A phenylalanine in a loop near the target's C terminus sat in the middle of the binding site, where two helices of a 66-residue minibinder converged on its ring. The target was an OB-fold protein from Pseudomonadota, possibly represented by a single domain. All structures here were computed, and every statement about binding rests on a prediction of the interface, not on a measurement.

Target sequence: MKPWVKWTLIGLVGMAALGKVVEATRSPEEKAEIEAKRSAEAAQRAADKQAAEAAKQKEAEAKAAAERESFKQSVATLPKYSAREIAADYEANTVAADQKYKGKSFKVTGKITDINTGVTGNPYIVLAGVNMFLGPQLHFSKDYLQAISTAKKGMTITVLCEGGGDVVKTPMLQDCHFLPPDMRN

Starting binder: MSALKALQRFLFDVDEDEDEDEDENEEEIAEEVKEMLSANAKNGAAKIFIKFLIEAFVEKMKKRKQ

Here is the predicted structure of the unmutated complex.
């Protein structure tokens, strides 16, 4: 082992031990000052953490608002049809109506005439179409069971659906979703 | 008013007066509506729409307090 390495290691150990002795002999006033500084630094770290958490929360809220606005813009570009209009188109010519509606996303508005469940337990709503008893059937996923439980005949609804063709000229709309009020235009 | 009635008014184009008695339990009603809307929300697309429904409802309730 080279002598200079040995002396370097002794020096480092000596400085660490000396630092320990100095700390042990500090006056009560010096210990109180060190404690106050540590407490102030801890309070500053706590304040910085709270500020960082508040900033992160605000950024998350801004991101959520931007996502909602982007989604609102996407929905705004989609056409809006009345249930009567859709029903009339299917009554007149189901081939032409399929080209307009089937596989397409659109907003639909109309008056509720019936609320029911299909054979799979999935809820659907019937809107007034060519008359008050027959009209488009709006099929929802079970995710909307609670929402649909509040529905009553005679209420007006505006929702987003995809055209699913027809059954004996009755329009079948699928993948329907409720919209916030500002997305129903 | 109940949470069911509040949800109904929000989801449907009901021509009702919104200045009906402000309920002292608005925070409790808002939480119950949030739970009702999210209870079955498992479908990816439906979850997005339900999230926006909840956000819009909460915002409406906050404005009524102001």
């Amino acid at each position: 082992m080279k002598p200079w390495v040995k002396w370097t290691l002794i020096g480092l150990v000596g400085m660490a031990a000396l630092g320990k002795v100095v700390e042990a002999t500090r006056s009560p006033e010096e210990k109180a000052e060190i404690e106050a500084k540590r407490s102030a630094e801890a309070a500053q770290r706590a304040a910085d953490k709270q500020a960082a958490e508040a900033a992160k929360q605000k950024e998350a809220e801004a991101k959520a608002a931007a996502e909602r606005e982007s989604f609102k813009q996407s929905v705004a570009t989609l056409p809006k049809y009345s249930a009567r209009e859709i029903a009339a188109d299917y009554e007149a010519n189901t081939v032409a109506a399929d080209q307009k509606y089937k596989g397409k996303s659109f907003k639909v508005t109309g008056k509720i005439t019936d609320i029911n469940t299909g054979v799979t337990g999935n809820p659907y709503i019937v809107l007034a179409g060519v008359n008050m008893f027959l009209g488009p059937q709006l099929h929802f996923s079970k995710d909307y069971l609670q929402a649909i439980s509040t529905a009553k005949k005679g209420m007006t609804i505006t929702v987003l659906c995809e055209g699913g063709g027809d059954v004996v000229k009755t329009p079948m709309l699928q993948d329907c979703h409720f919209l916030p009020p500002d997305m129903r235009n | 008013m109940s949470a069911l009635k509040a949800l109904q008014r929000f989801l449907f184009d009901v021509d009702e007066d919104e200045d009906e008695d402000e309920d002292e339990n608005e925070e409790e009603i808002a939480e119950e509506v949030k739970e009702m809307l999210s209870a079955n929300a498992k479908n990816g697309a439906a979850k997005i729409f339900i999230k926006f429904l909840i956000e819009a409802f909460v915002e409406k309730m906050k404005k009524r307090k102001q």

That phenylalanine, Phe178, met the binder's Leu11, Phe12 and Leu53. Binder residues 1 to 66 are distinguished easily from the target's site, which was numbered from 67 upward. Each mutant was made from the baseline, the best design so far, and compared with it.

## Positions 49, 52 and 53

Changing phenylalanine 49, phenylalanine 52 and leucine 53 to methionine was predicted to diminish binding sharply. In the third helix, residue 49 kept the target's Phe71 and His177 but lost Leu160 and Leu179, residue 52 traded Glu67 for Met183, and residue 53 kept its partners. The binder's Lys51 also lost its salt bridge to Glu67. Flexible chains probably covered this surface less well than rings.

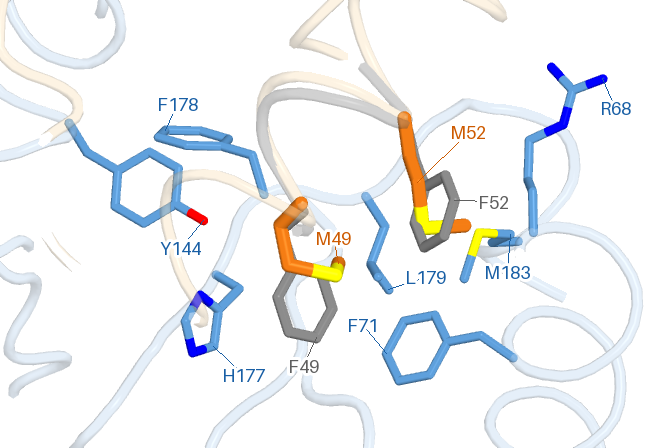
Phenylalanines 49 and 52 to methionine near Phe71, His177 and Leu179, with old side chains gray, new ones orange and target residues blue. In every panel, a dashed line is a polar contact in that particular model; the discussion ignores those that don't recur across predictions.

## Positions 8 and 40

With glutamine 8 to asparagine and asparagine 40 to isoleucine, the modelled interface deteriorated badly. Asn8, in the first helix, added a hydrogen bond to the target's Thr150, and Ile40, in a loop, reached Tyr144. However, the binder's Leu7 and Phe12 left Thr150, and Lys42 lost its backbone hydrogen bond to Asp143. Local gains apparently came at the neighbours' expense.

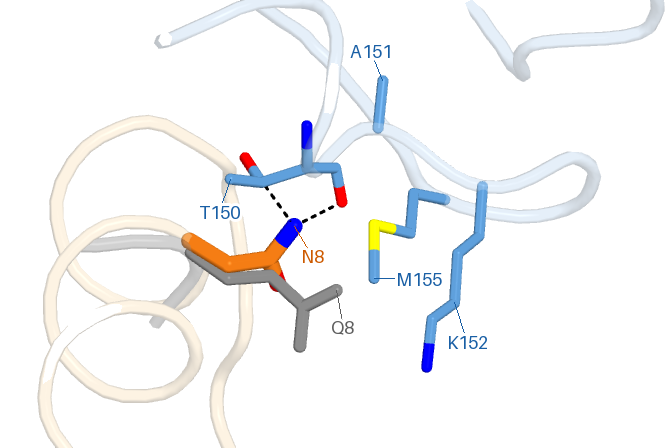
Glutamine 8 to asparagine beside the target's Thr150 and Met155.

## Positions 12, 13 and 48

Phenylalanine 12 to lysine, aspartate 13 to isoleucine and isoleucine 48 to glutamine together were predicted to diminish binding severely. The complex could not be modelled reliably. In the baseline, Phe12 had projected from a loop among the target's Ile112, Thr150, Ala151, Met155, Ile157 and Phe178, largely nonpolar surroundings ill suited to a charge. Asp13 had formed a salt bridge with Arg184, while Ile48 had no consistent partner.

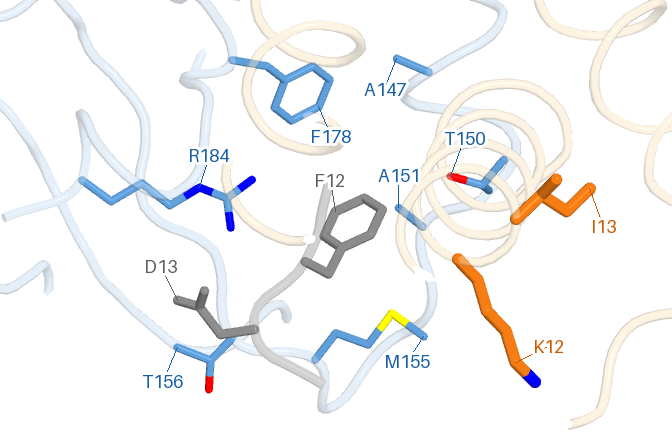
Phenylalanine 12 to lysine and aspartate 13 to isoleucine, overlaid on the baseline pose near Met155, Phe178 and Arg184.

## Positions 12, 13 and 42

The next mutant combined phenylalanine 12 to lysine, aspartate 13 to asparagine and lysine 42 to arginine, and the modelled interface deteriorated drastically. Again the binder's placement was uncertain. The substitutions at 13 and 42 were mild and could in principle have preserved their backbone hydrogen bonds, so suspicion fell on Lys12, although it was never tested alone.

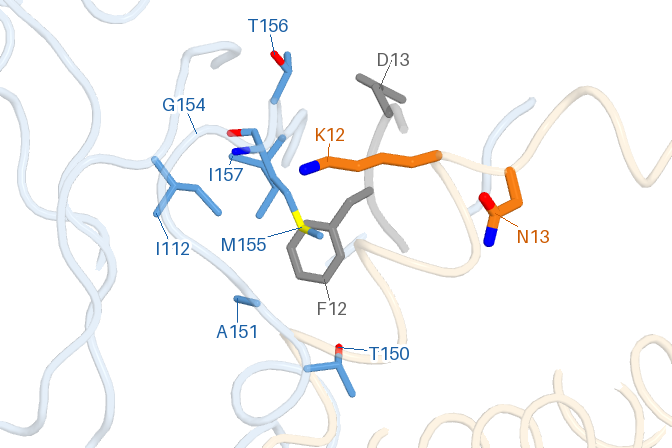
Phenylalanine 12 to lysine and aspartate 13 to asparagine, overlaid on the baseline pose near Ile112, Met155 and Thr156.

## Positions 7, 10 and 37

Leucine 7 to arginine, phenylalanine 10 to isoleucine and leucine 37 to tyrosine were predicted to diminish binding greatly. No dependable arrangement emerged. Leu7 and Phe10 of the first helix had rested on the target's Thr150 and Pro181, respectively, while Leu37 of the second had only grazed Asp143 and Ala147. Added charge, a lost ring or extra bulk could each have been responsible.

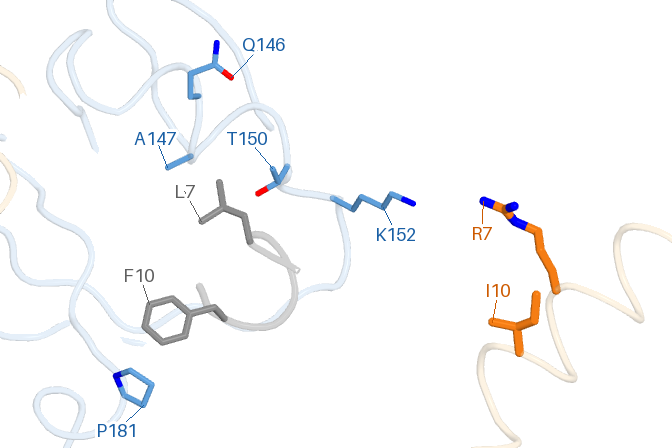
Leucine 7 to arginine and phenylalanine 10 to isoleucine, overlaid on the baseline pose near Thr150 and Pro181.

## Positions 8 and 13

Glutamine 8 to arginine with aspartate 13 to glutamate left predicted binding essentially unchanged, and the baseline stood. Arg8 preserved the hydrogen bond to the target's Thr150 backbone, despite approaching the like charge of Lys152. Glu13 kept the backbone pairing with Thr156 but lost the Arg184 salt bridge, which therefore seemed dispensable.

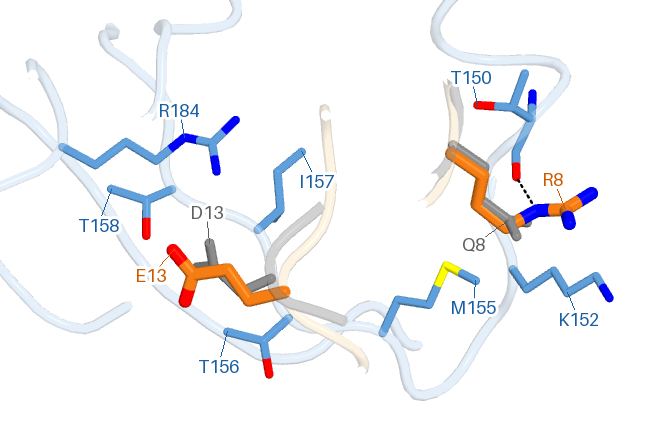
Glutamine 8 to arginine and aspartate 13 to glutamate near Thr150, Lys152, Thr156 and Arg184.

## Positions 12 and 56

When phenylalanine 12 and alanine 56 were both changed to tyrosine, the modelled interface deteriorated. Tyr12 kept all the old partners and added a hydrogen bond to the target's Ala147 backbone. Tyr56, in the third helix, extended beyond Pro180 to Arg68, Pro181 and Asp182. These gains did not explain the result, though burying a hydroxyl may have cost more than its bond repaid.

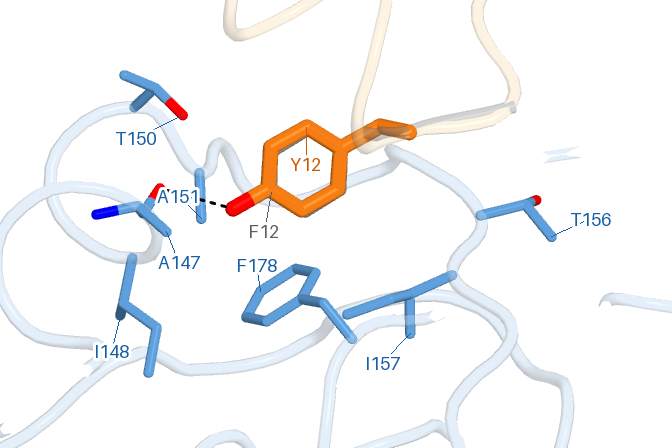
Phenylalanine 12 to tyrosine among the target's Ala147, Ile157 and Phe178.

## Positions 36 and 53

Methionine 36 to glutamine and leucine 53 to methionine brought a steep deterioration of the modelled interface. Gln36, in the second helix, lay more fully against the target's Gln146, and Met53 retained Phe178, Leu179 and Pro180, so the contacts offered no clear cause. Both mutants containing Met53 fared poorly, hinting that branched leucine fitted better.

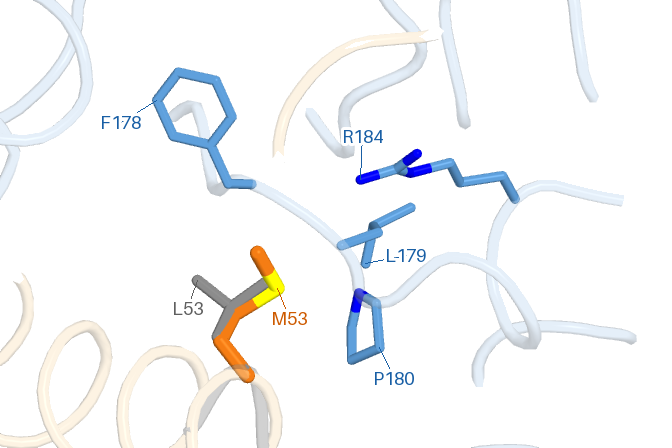
Leucine 53 to methionine against the target's Phe178, Leu179 and Pro180.

## Positions 41 and 45

Alanine 41 to arginine, paired with alanine 45 to leucine, was predicted to diminish binding. Loop residue 41 still only brushed the target's Asp143, forming no salt bridge. Leu45, in the third helix, turned a marginal contact with His177 into a firm one. The contacts left the decline unexplained.

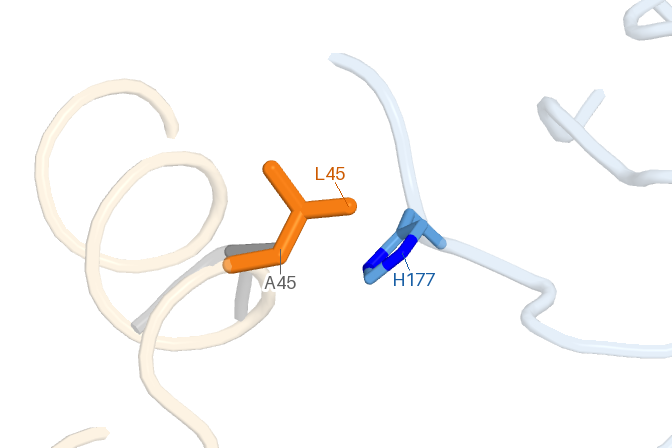
Alanine 45 to leucine beside the target's His177.

## Positions 12, 37 and 51

After phenylalanine 12 to isoleucine, leucine 37 to aspartate and lysine 51 to arginine, the modelled interface deteriorated profoundly. The binder found no trustworthy position. Isoleucine may have underfilled the space around the target's Ile157 and Phe178, and Asp37 would have brought negative charge near Asp143. Arginine could in principle have maintained Lys51's salt bridge to Glu67.

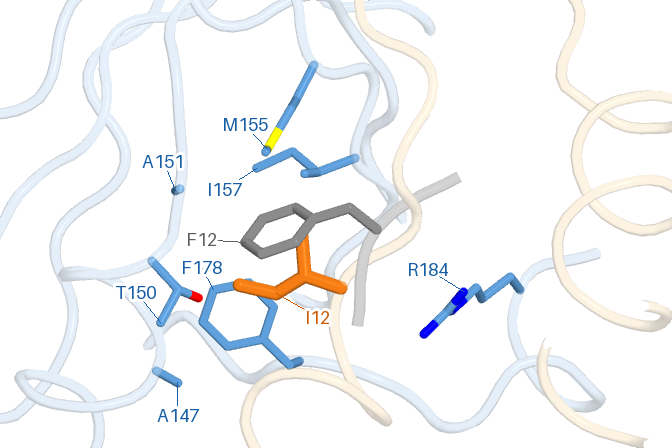
Phenylalanine 12 to isoleucine, with the target's Met155, Ile157 and Phe178.

## Positions 7, 50 and 56

Leucine 7 to alanine, isoleucine 50 to valine and alanine 56 to leucine were predicted to diminish binding heavily. The resulting model was too uncertain to read. Two substitutions shortened side chains that had covered the target's Thr150 (Leu7) and Asp143 and Tyr144 (Ile50). The third added bulk against Pro180, so lost packing and crowding were both plausible.

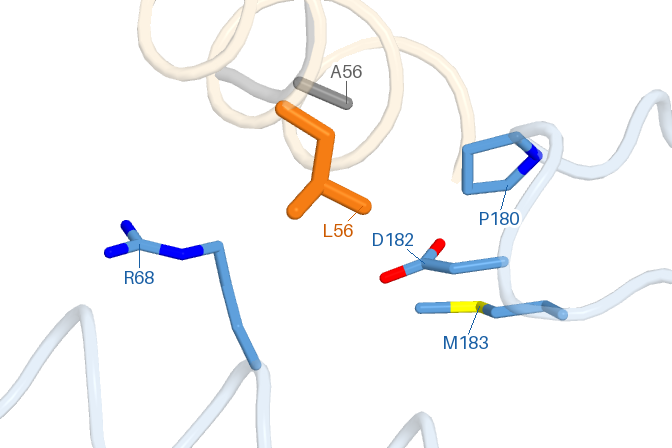
Alanine 56 to leucine near the target's Arg68 and Pro180.

## Positions 8, 45 and 52

Glutamine 8 to arginine, alanine 45 to lysine and phenylalanine 52 to tyrosine were predicted to boost binding, and all three entered the baseline. Lys45 lay against the target's His177, as leucine had, but also formed a salt bridge with Asp175. Tyr52 retained Arg68 and Phe71 while trading Glu67 for Met183, and the binder's Lys51 lost its salt bridge. Arg8 kept its hydrogen bond and added packing against Lys152. Because Arg8 had earlier appeared in a neutral mutant, Lys45 and Tyr52 seemed likelier contributors, though neither was isolated.

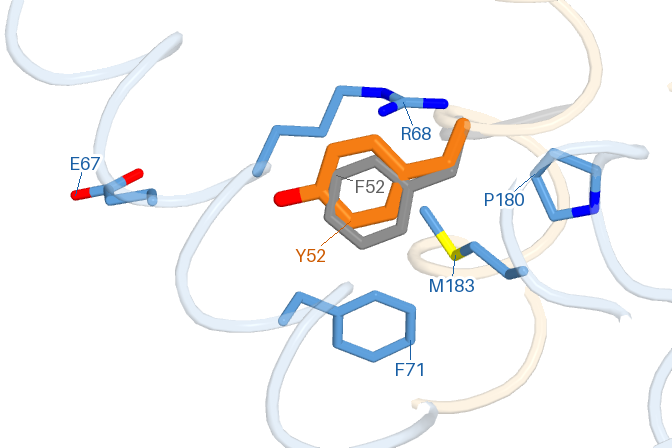
Phenylalanine 52 to tyrosine beside the target's Arg68, Phe71 and Met183.

## Positions 40 and 50

With asparagine 40 to tyrosine and isoleucine 50 to arginine, the modelled interface deteriorated markedly. Tyr40 left the target's Asp143 for Tyr144 and Ala147, while Arg50 gave up Tyr144 and found no stable partner. Farther away, the binder's Leu7 lost its packing and Arg8 its hydrogen bond at Thr150. Despite a few new contacts, the binder seemed to have shifted unfavourably.

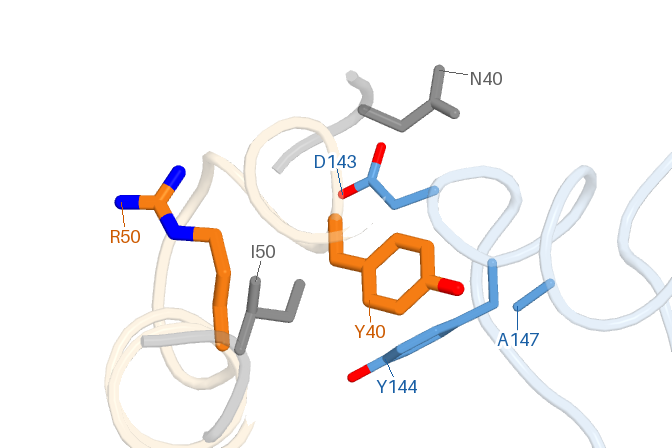
Asparagine 40 to tyrosine and isoleucine 50 to arginine near Asp143, Tyr144 and Ala147, with the old binder overlaid on the new pose.

## Positions 11, 36 and 55

Leucine 11 to tyrosine, methionine 36 to threonine and glutamate 55 to tyrosine were predicted to diminish binding strongly. Tyr11 kept the target's Ala147 and Phe178 and reached Tyr144, but lost its backbone hydrogen bond to Arg184. Thr36 and Tyr55 settled against Gln146 and Arg68, respectively. The same Leu7 and Arg8 interactions with Thr150 vanished, perhaps because the larger ring displaced the first helix.

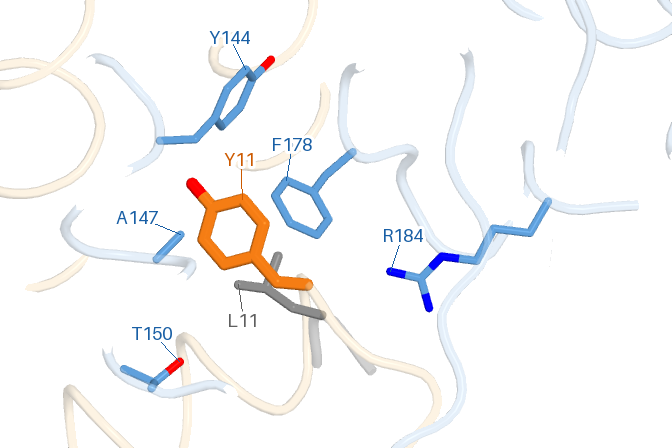
Leucine 11 to tyrosine among the target's Tyr144, Ala147 and Phe178.

## Positions 4 and 30

Leucine 4 became glutamine and alanine 30 became glutamate; the modelled interface improved, and both were kept. Gln4, in the first helix, packed against the target's Thr150, which leucine had scarcely reached, and a polar chain may have suited this edge of the site. Glu30, in the second helix, made no lasting target contact, so any contribution was probably indirect.

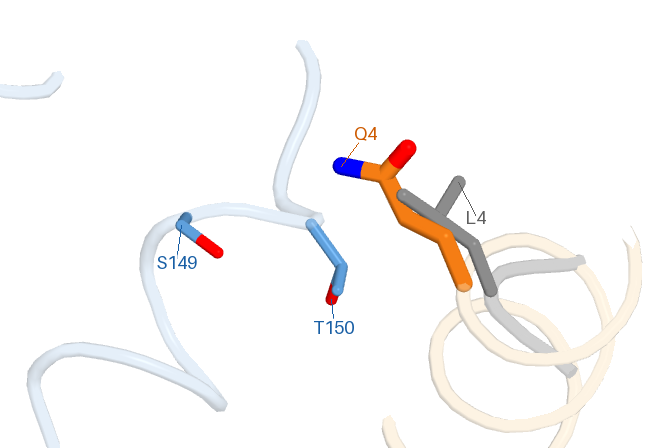
Leucine 4 to glutamine beside the target's Ser149 and Thr150.

## What the target favoured

This mutant was the best overall, with a confidently modelled interface and predicted binding above that of the start. It carried Gln4, Arg8, Glu30, Lys45 and Tyr52.

Final binder: MSAQKALRRFLFDVDEDEDEDEDENEEEIEEEVKEMLSANAKNGKAKIFIKYLIEAFVEKMKKRKQ

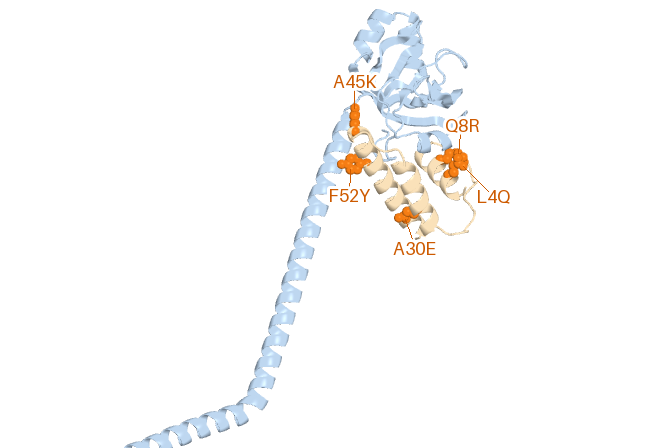
The final complex, with the target pale blue, the binder pale orange and side chains differing from the start as orange spheres.

The predictions favoured a closely fitted hydrophobic centre, although substitutions always came in groups and single preferences remained inferences. The binder's Phe12, Leu11 and Leu53 surrounded the target's Phe178. Aromatic rings at 49 and 52 met Phe71, Phe10 covered Pro181, Ile50 covered Tyr144 and Leu7 covered Thr150.

At the rim, the models favoured long polar side chains: Gln4 and Arg8 at Thr150, and Lys45 opposite Asp175. Binder backbone hydrogen bonds to Asp143, Thr156 and Arg184 persisted, whereas the salt bridges from positions 13 and 51 appeared expendable.

The predictions argued against replacing Phe12, putting methionines along the third helix, shortening or charging Leu7 and Ile50, and adding bulk at 11, 40 or 56. New contacts alone were a poor guide, particularly when the first helix lost its hold on Thr150.